# Antibody replacements against a phosphopantetheine-binding protein

The target is a phosphopantetheine-binding protein from *Symbiobacterium*.

Target sequence: MNLKYEALKVIREQVGDRGIGLTTTVAALTEKYETSIEQLVEALESEFGVELSEELVVDAETVGDLCALVARADE

Starting Fv, with heavy (HC) and light (LC) chains each numbered sequentially: VH: QVQLKESGPGILQPSQTLSLTCSFSGFSLSTPFEIVSWIRQPSGKGLEWLAHIYSSDGKNYNPSLKSRLKISKDTSNNQVFLKITSVDTADTATYYCVQERKDYWGQGTSVTVSS VL: DIVLTQSPGSLAVSLGQRATISCRASESSPYGRNRAMHWYQQKPGQPPKLLIYRVSNRASGIPDRFSGSGSRTDFTLTINPVEADDVATYYCQQHRLNLLTFGAGTKLEIK

This is the structural model for those sequences.
């Protein structure tokens, strides 16, 4: 199963927008939906039972970058 | 050394607003990914999560309490606040503030809503 | 809302025996992968203390006689062997989509 796409589904559900793609910037997402990077990270960590590196999360520019961190943490 | 301390009014009347303060040291909400939460426990009963606030000022609330809750912070003074409007006797409990990621709890503050 | 049902509400166990505490979530996550189930110990007059996080990981300083297991909606805390210091109330807690829910608690006593 492609864990990167599973993580995308969680983000889409969290914000209620199926139009979010891997290239959507985190900044655009958090501004549009008044959510925070911590809330997105917390949702991913809880759903997949992983711990994401705070240093790498801070450097994530896109939703795809966040989702890739989930796949790396699960390995 | 992380420490958290709750303060509140002790006793209220029904329909008043409960205001709680968590004062803490040993960490800061200027540090990314920090979380402070409020959890309550009526005497002899279980734990109930109320709300938490992130360093980013993101907030989540227990949905069963239907917007009676307002959480906020003062980062420079290391404080987190909780307000609960329209209290009644069901709000009588010990209230804890918690540094969520590292499991540090305050000692709790007792609040009684007296009819 | 998620409801966590703990069973039993209380139990009495002889020293040296096994205690098993169950926590059931009223619903599973949409992807069946939520592992943010945690266990807390609370002794009288004290705040709760984390025992087990993410189903099966012991918190720092927690002895290996505490273990956790489960998946989807059914989760278990096991204490084996039970010692006198384990007299406490135990709570499960689930974190899902930024919301936290506690179970009602299970009181452990020594008989």
């Amino acid at each position: 199963m492609n864990l990167k796409y599973e993580a995308l589904k969680v983000i889409r559900e969290q914000v209620g927008d199926r139009g979010i793609g891997l290239t959507t910037t985190v900044a655009a997402l958090t501004e549009k939906y008044e959510t925070s990077i911590e809330q997105l990270v917390e949702a991913l960590e809880s759903e997949f039972g992983v711990e994401l590196s705070e240093e790498l999360v801070v450097d994530a520019e896109t939703v795809g970058d966040l989702c890739a961190l989930v796949a790396r943490a699960d390995e | 050394q992380v420490q958290l301390k709750e303060s509140g009014p002790g006793i209220l009347q029904p329909s008043q607003t409960l205001s709680l303060t968590c004062s803490f040291s040993g960490f800061s909400l200027s540090t990314p990914f920090e979380i402070v939460s409020w959890i309550r426990q009526p005497s002899g009963k279980g734990l109930e999560w109320l709300a938490h606030i992130y360093s980013s000022d993101g907030k989540n609330y227990n949905p069963s309490l239907k917007s009676r809750l307002k959480i906020s912070k003062d980062t420079s003074n290391n404080q987190v606040f909780l307000k609960i409007t329209s209290v009644d006797t069901a709000d009588t409990a010990t209230y804890y503030c918690v540094q969520e990621r590292k499991d540090y709890w305050g000692q709790g503050t007792s609040v009684t809503v007296s009819s | 809302d998620i409801v966590l049902t703990q069973s039993p509400g209380s139990l009495a166990v002889s020293l040296g025996q096994r205690a098993t505490i169950s926590c059931r979530a009223s619903e599973s996550s949409p992807y069946g992968r939520n592992r943010a189930m945690h266990w807390y110990q609370q002794k009288p007059g004290q705040p709760p203390k984390l025992l087990i996080y993410r189903v099966s990981n012991r918190a720092s300083g927690i002895p290996d006689r505490f273990s956790g297991s489960g998946s989807r909606t059914d989760f278990t805390l096991t204490i084996n062997p039970v010692e006198a210091d384990d007299v406490a109330t135990y709570y499960c807690q689930q974190h899902r989509l930024n919301l936290l829910t506690f179970g009602a608690g299970t009181k452990l006593e020594i008989k």

The structures and binding effects below, however plausible, are computed predictions and not measurements.

## HC Gly58 to Leu

Replacing HC Gly58 with Leu in CDR-H2 is predicted to be deleterious relative to the starting design, our initial reference. Glycine only grazes target Ser36 and Gln39, and the leucine variant cannot be placed reliably. The loop may need glycine's small size or backbone freedom.

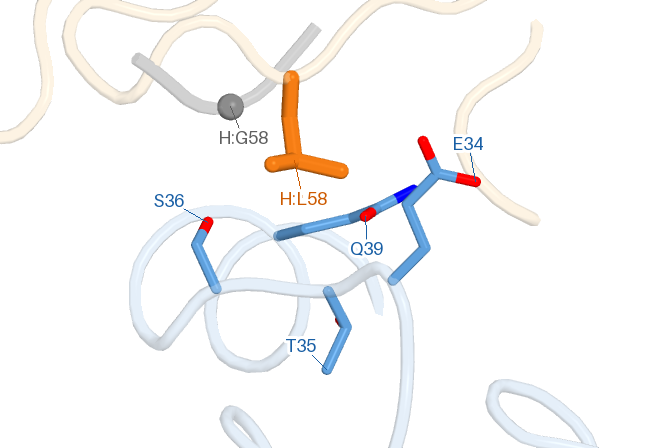
HC Gly58 to Leu near target Ser36 and Gln39, with the old side chain gray, the new one orange and target residues blue. Only one of the repeated predictions is pictured each time, with dashes for its possible hydrogen bonds; the description keeps to bonds found in a majority of the models.

## LC His95 to Lys

With LC His95 changed to Lys in CDR-L3, the variant is predicted to bind more tightly and becomes the reference. Histidine packs against and hydrogen-bonds to Glu42, on a target helix. Lysine keeps the packing and forms a salt bridge, probably because its full positive charge better complements the carboxylate.

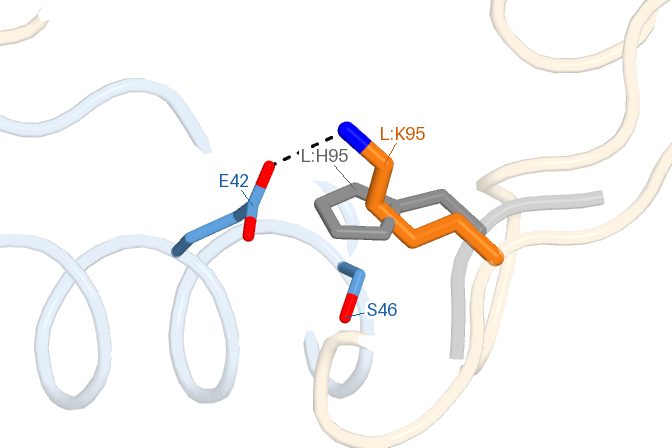
LC His95 to Lys beside target Glu42 and Ser46.

## LC Arg33 to Asn

In CDR-L1, LC Arg33 to Asn is predicted to be neutral, so the reference stands. Arginine lies against target Leu3 and Phe48 and pairs with Asp74, whereas asparagine merely brushes Glu47 and Phe48. This salt bridge seems dispensable, although a new contact between LC Tyr31 and target Glu13 may compensate.

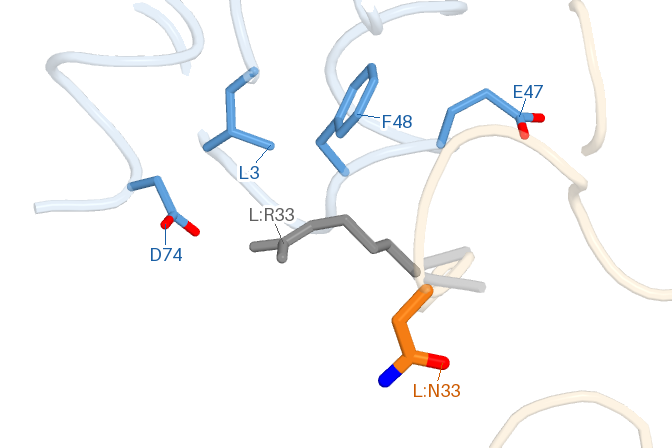
LC Arg33 to Asn with target Leu3, Glu47, Phe48 and Asp74.

## LC Asn34 to Tyr

The calculation strongly disfavors the neighboring replacement, LC Asn34 to Tyr. Asparagine rests on target Glu47 and hydrogen-bonds to it, including backbone to backbone. With tyrosine, no dependable binding arrangement emerges, perhaps because the ring is too bulky for this close approach.

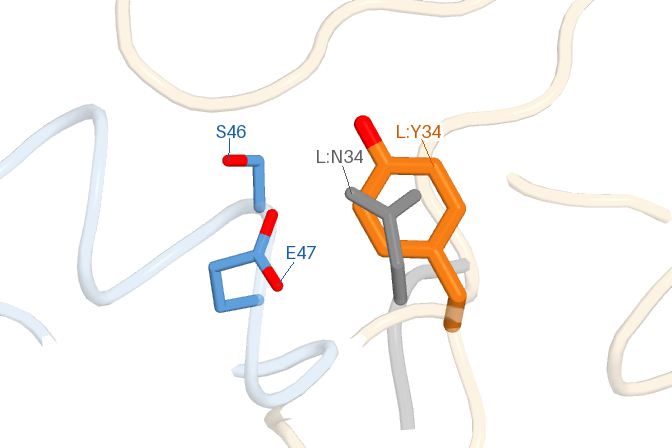
LC Asn34 to Tyr, overlaid on the reference pose beside target Ser46 and Glu47.

## LC Asn98 to Arg

Changing LC Asn98 to Arg in CDR-L3 is predicted to destabilize the complex greatly. The asparagine packs against target Gln39 and hydrogen-bonds to its backbone, as well as to Gln14 and Glu42. The variant's position on the target is uncertain, but a long arginine probably cannot reproduce this compact network, even with an acid nearby.

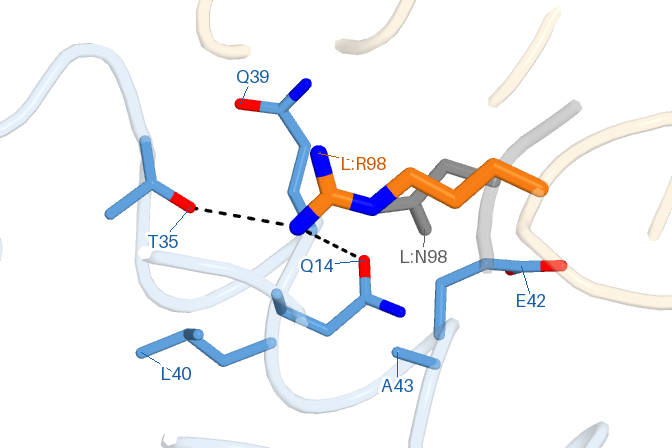
LC Asn98 to Arg among target Gln14, Gln39, Glu42 and Ala43.

## LC Arg33 to Pro

LC Arg33 to Pro is about level with the reference by the score and is not kept. Proline gives up the contacts with target Leu3, Phe48 and Asp74 and only skims Glu47. LC Asn34 and Arg35 lose hydrogen bonds, while LC Leu97 gains one to target Glu47. As with asparagine, the interface appears to absorb the loss of arginine.

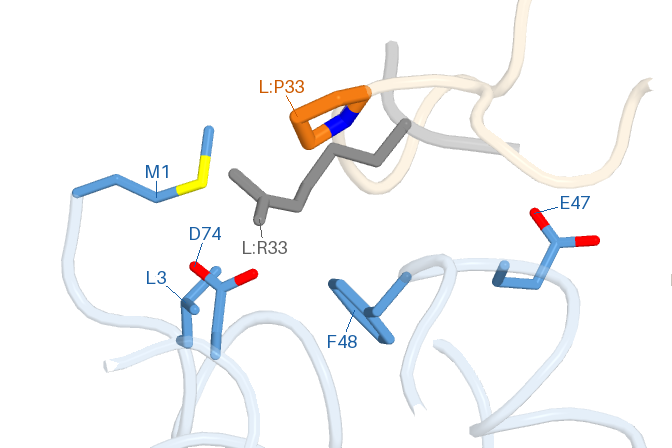
LC Arg33 to Pro near target Leu3, Glu47, Phe48 and Asp74.

## LC Tyr31 to Phe

The calculation is indifferent to LC Tyr31 to Phe in CDR-L1, and tyrosine stays. Both rings lie against the target helix at Glu6 and Val10, and phenylalanine also reaches Lys9. The hydroxyl seems to add little in this reference.

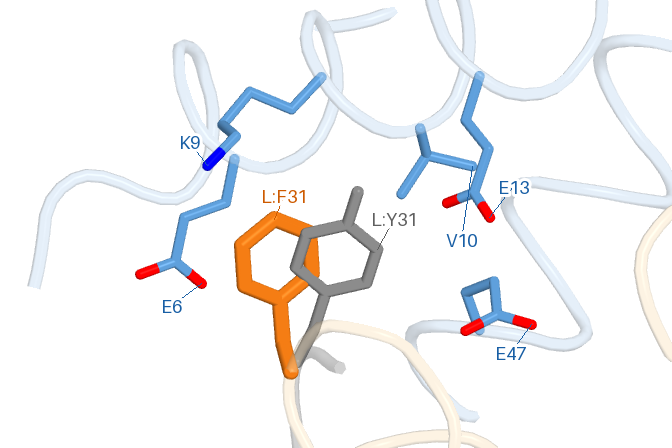
LC Tyr31 to Phe against target Glu6, Lys9 and Val10.

## HC Ser55 to Asn

Replacing HC Ser55 with Asn in CDR-H2 gives a variant predicted to bind far more weakly. Serine makes marginal contact with target Glu38, but asparagine bonds to the backbone of Gln14, and HC Arg101 loses its salt bridge to target Glu45. The change of partner suggests that the antibody has shifted, so the new hydrogen bond need not be a gain.

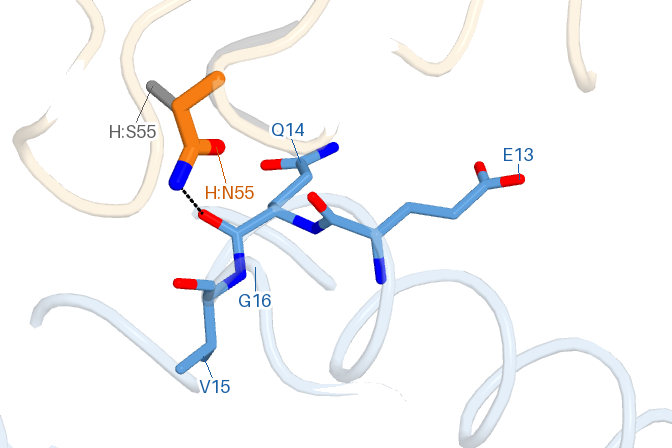
HC Ser55 to Asn near target Glu13 and Gln14, with the old binder overlaid on the new pose.

## LC Asn34 to Ser

LC Asn34 to Ser is superior by the score and becomes the reference. Serine gives up asparagine's hydrogen bonds to target Glu47 and only lightly touches Glu47, Phe48 and Gly49. Meanwhile, HC Phe33 trades target Val41 for Ile37, Val57 and Val58.

The local contacts do not explain the gain. Taken with the tyrosine variant, it suggests that small size matters more here than hydrogen bonding.

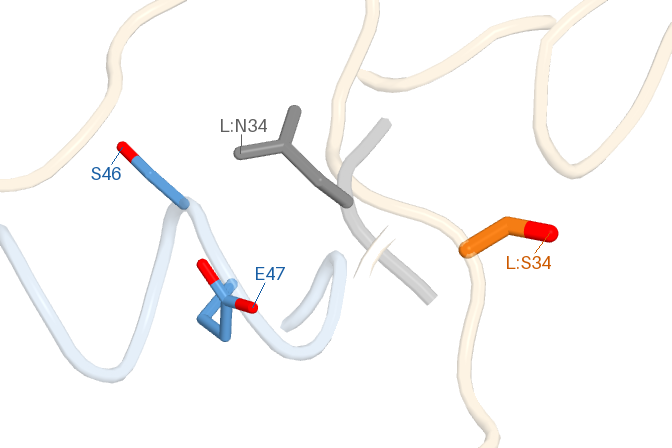
LC Asn34 to Ser beside target Ser46 and Glu47.

## LC Arg35 to His

LC Arg35 to His, in CDR-L1, is predicted to be strongly deleterious. In the current reference, arginine lies along target Glu47 and forms a salt bridge with it. The shorter, mostly uncharged histidine just reaches Ser46, and LC Arg96 also loses its bridge to target Glu13. Both length and charge probably matter.

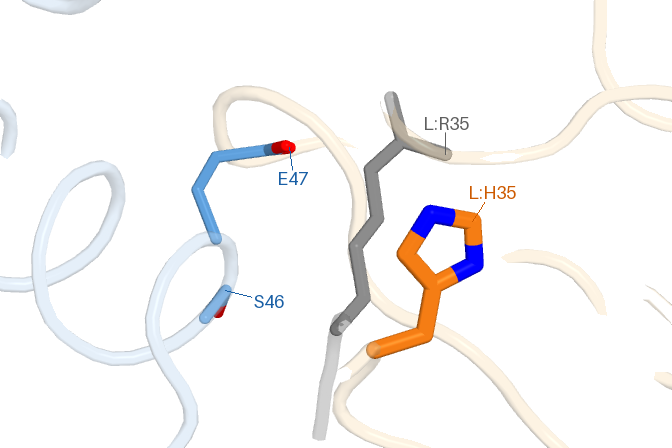
LC Arg35 to His near target Ser46 and Glu47.

## LC Ser29 to Asn

Changing LC Ser29 to Asn in CDR-L1 is predicted to leave binding about the same, so serine remains. Both residues hydrogen-bond to target Glu47, and asparagine adds packing and a bond to its backbone. However, LC Tyr31 loses contacts with target Glu13 and Glu47, which may cancel the gain.

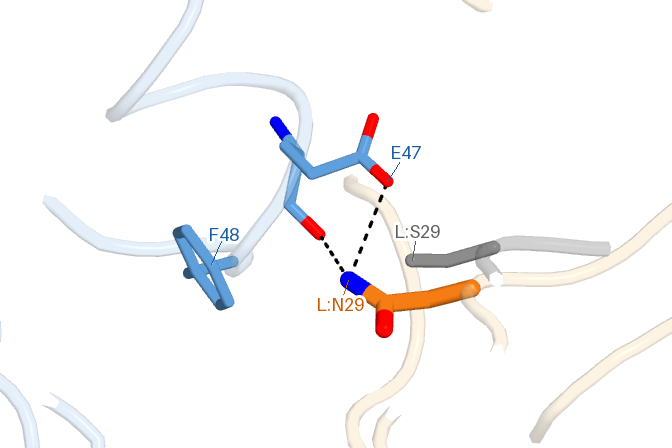
LC Ser29 to Asn with target Glu47 and Phe48.

## LC Asn98 to Asp

The variant with LC Asn98 changed to Asp is inferior by the score. Aspartate retains the shape but cannot donate side-chain hydrogen bonds, and it places a negative charge beside target Glu42. The asparagine network disappears, as do the bonds from HC Tyr54 to target Glu42 and HC Asn60 to target Gln39. With arginine also disfavored, this position seems to need a compact, neutral donor.

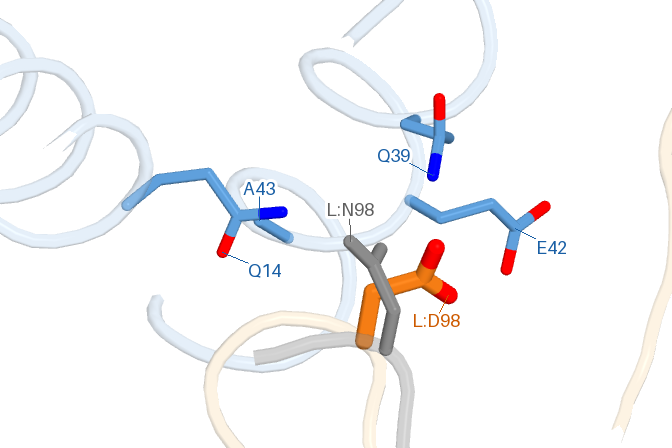
LC Asn98 to Asp among target Gln14, Gln39, Glu42 and Ala43.

## HC Glu100 to Gln

In CDR-H3, HC Glu100 to Gln is predicted to be neutral and is not carried forward. Glutamate sits near the like charge of target Glu42, while glutamine hardly contacts that residue. The repulsion may be weak, or already screened by nearby positive groups.

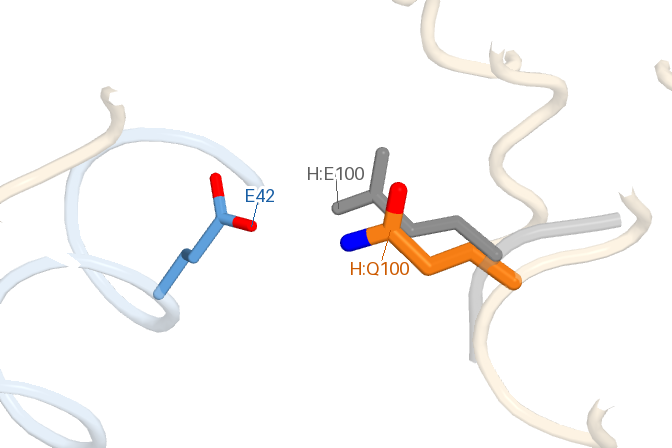
HC Glu100 to Gln beside target Glu42.

## HC His52 to Arg and HC Tyr54 to Trp

Together, HC His52 to Arg and HC Tyr54 to Trp in CDR-H2 are predicted to stabilize the complex, and this variant becomes the reference. Histidine scarcely reaches target Glu42, whereas arginine forms a salt bridge with it. Tryptophan preserves tyrosine's packing on target Glu38, Gln39 and Glu42 but loses the hydrogen bond to Glu42. HC Ser55 also gains a bond to target Glu38.

A charge partner beside a broad ring plausibly suits this acidic helix, but neither replacement can be credited separately.

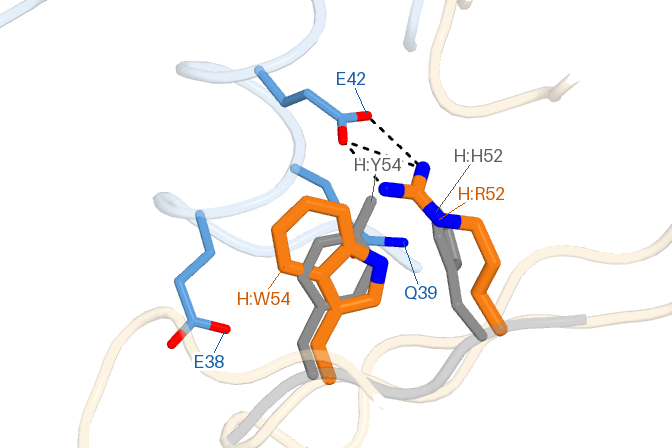
HC His52 to Arg and HC Tyr54 to Trp with target Glu38, Gln39 and Glu42.

## HC Asn60 to Ser and LC Arg35 to Gln

Combining HC Asn60 to Ser in CDR-H2 with LC Arg35 to Gln is heavily disfavored by the calculation. Serine loses the hydrogen bond to target Gln39 and finds no stable partner. Glutamine only brushes target Ser46 and Glu47, forfeiting arginine's salt bridge, and the bridge from LC Lys95 to target Glu42 also goes. The result agrees with the histidine variant at LC 35, but the two effects cannot be separated.

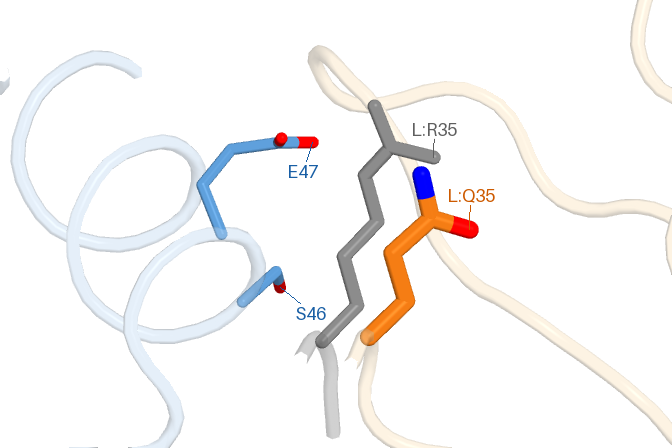
LC Arg35 to Gln near target Ser46 and Glu47.

## LC Tyr31 to Gln

LC Tyr31 to Gln makes little difference by the score, and the reference is unchanged. Tyrosine now contacts target Glu6, Lys9, Val10, Glu47 and Phe48 and hydrogen-bonds to Glu13. Glutamine retains only Glu6 and Phe48. The contacts do not explain this tolerance, but the ring appears optional.

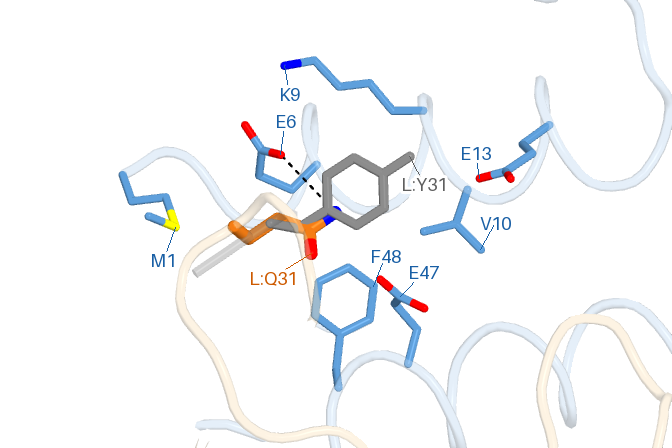
LC Tyr31 to Gln among target Glu6, Lys9, Val10, Glu13, Glu47 and Phe48.

## HC Pro32 to His

Replacing HC Pro32 with His in CDR-H1 is predicted to be neutral, and proline is retained. Either residue only grazes target Glu38, so this position probably contributes little.

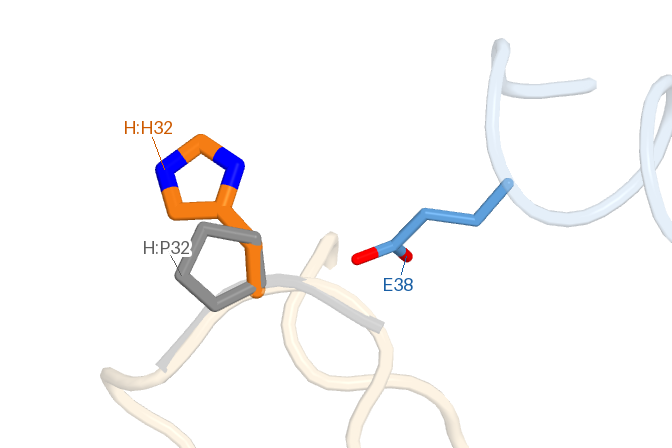
HC Pro32 to His beside target Glu38.

## The resulting design

The best design carries LC His95 to Lys, LC Asn34 to Ser, HC His52 to Arg and HC Tyr54 to Trp. It is far superior to the start by the score, and its interface is modelled with confidence.

Final sequence: VH: QVQLKESGPGILQPSQTLSLTCSFSGFSLSTPFEIVSWIRQPSGKGLEWLARIWSSDGKNYNPSLKSRLKISKDTSNNQVFLKITSVDTADTATYYCVQERKDYWGQGTSVTVSS VL: DIVLTQSPGSLAVSLGQRATISCRASESSPYGRSRAMHWYQQKPGQPPKLLIYRVSNRASGIPDRFSGSGSRTDFTLTINPVEADDVATYYCQQKRLNLLTFGAGTKLEIK

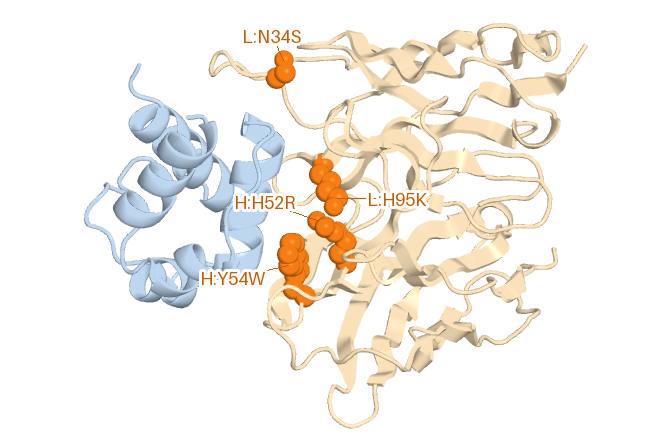
The final complex, with the target pale blue, the binder pale orange and side chains that differ from the start as orange spheres.

## What this target wants from a binder

The predictions favor well-placed positive charges against the target's helical glutamates. LC Lys95 and HC Arg52 pair with target Glu42, and LC Arg35 with target Glu47. Beside them, HC Trp54 covers target Glu38, Gln39 and Glu42, although its benefit is seen only together with HC Arg52.

The calculation also favors a neutral amide at LC 98, linking target Gln14, Gln39 and Glu42, and small residues at LC 34, HC 55 and HC 58. LC 29, 31 and 33 and HC 32 and 100 tolerate the replacements tried.

The changes to avoid, on these predictions, are added bulk at the small positions, either charge at LC 98, and loss of the arginine at LC 35.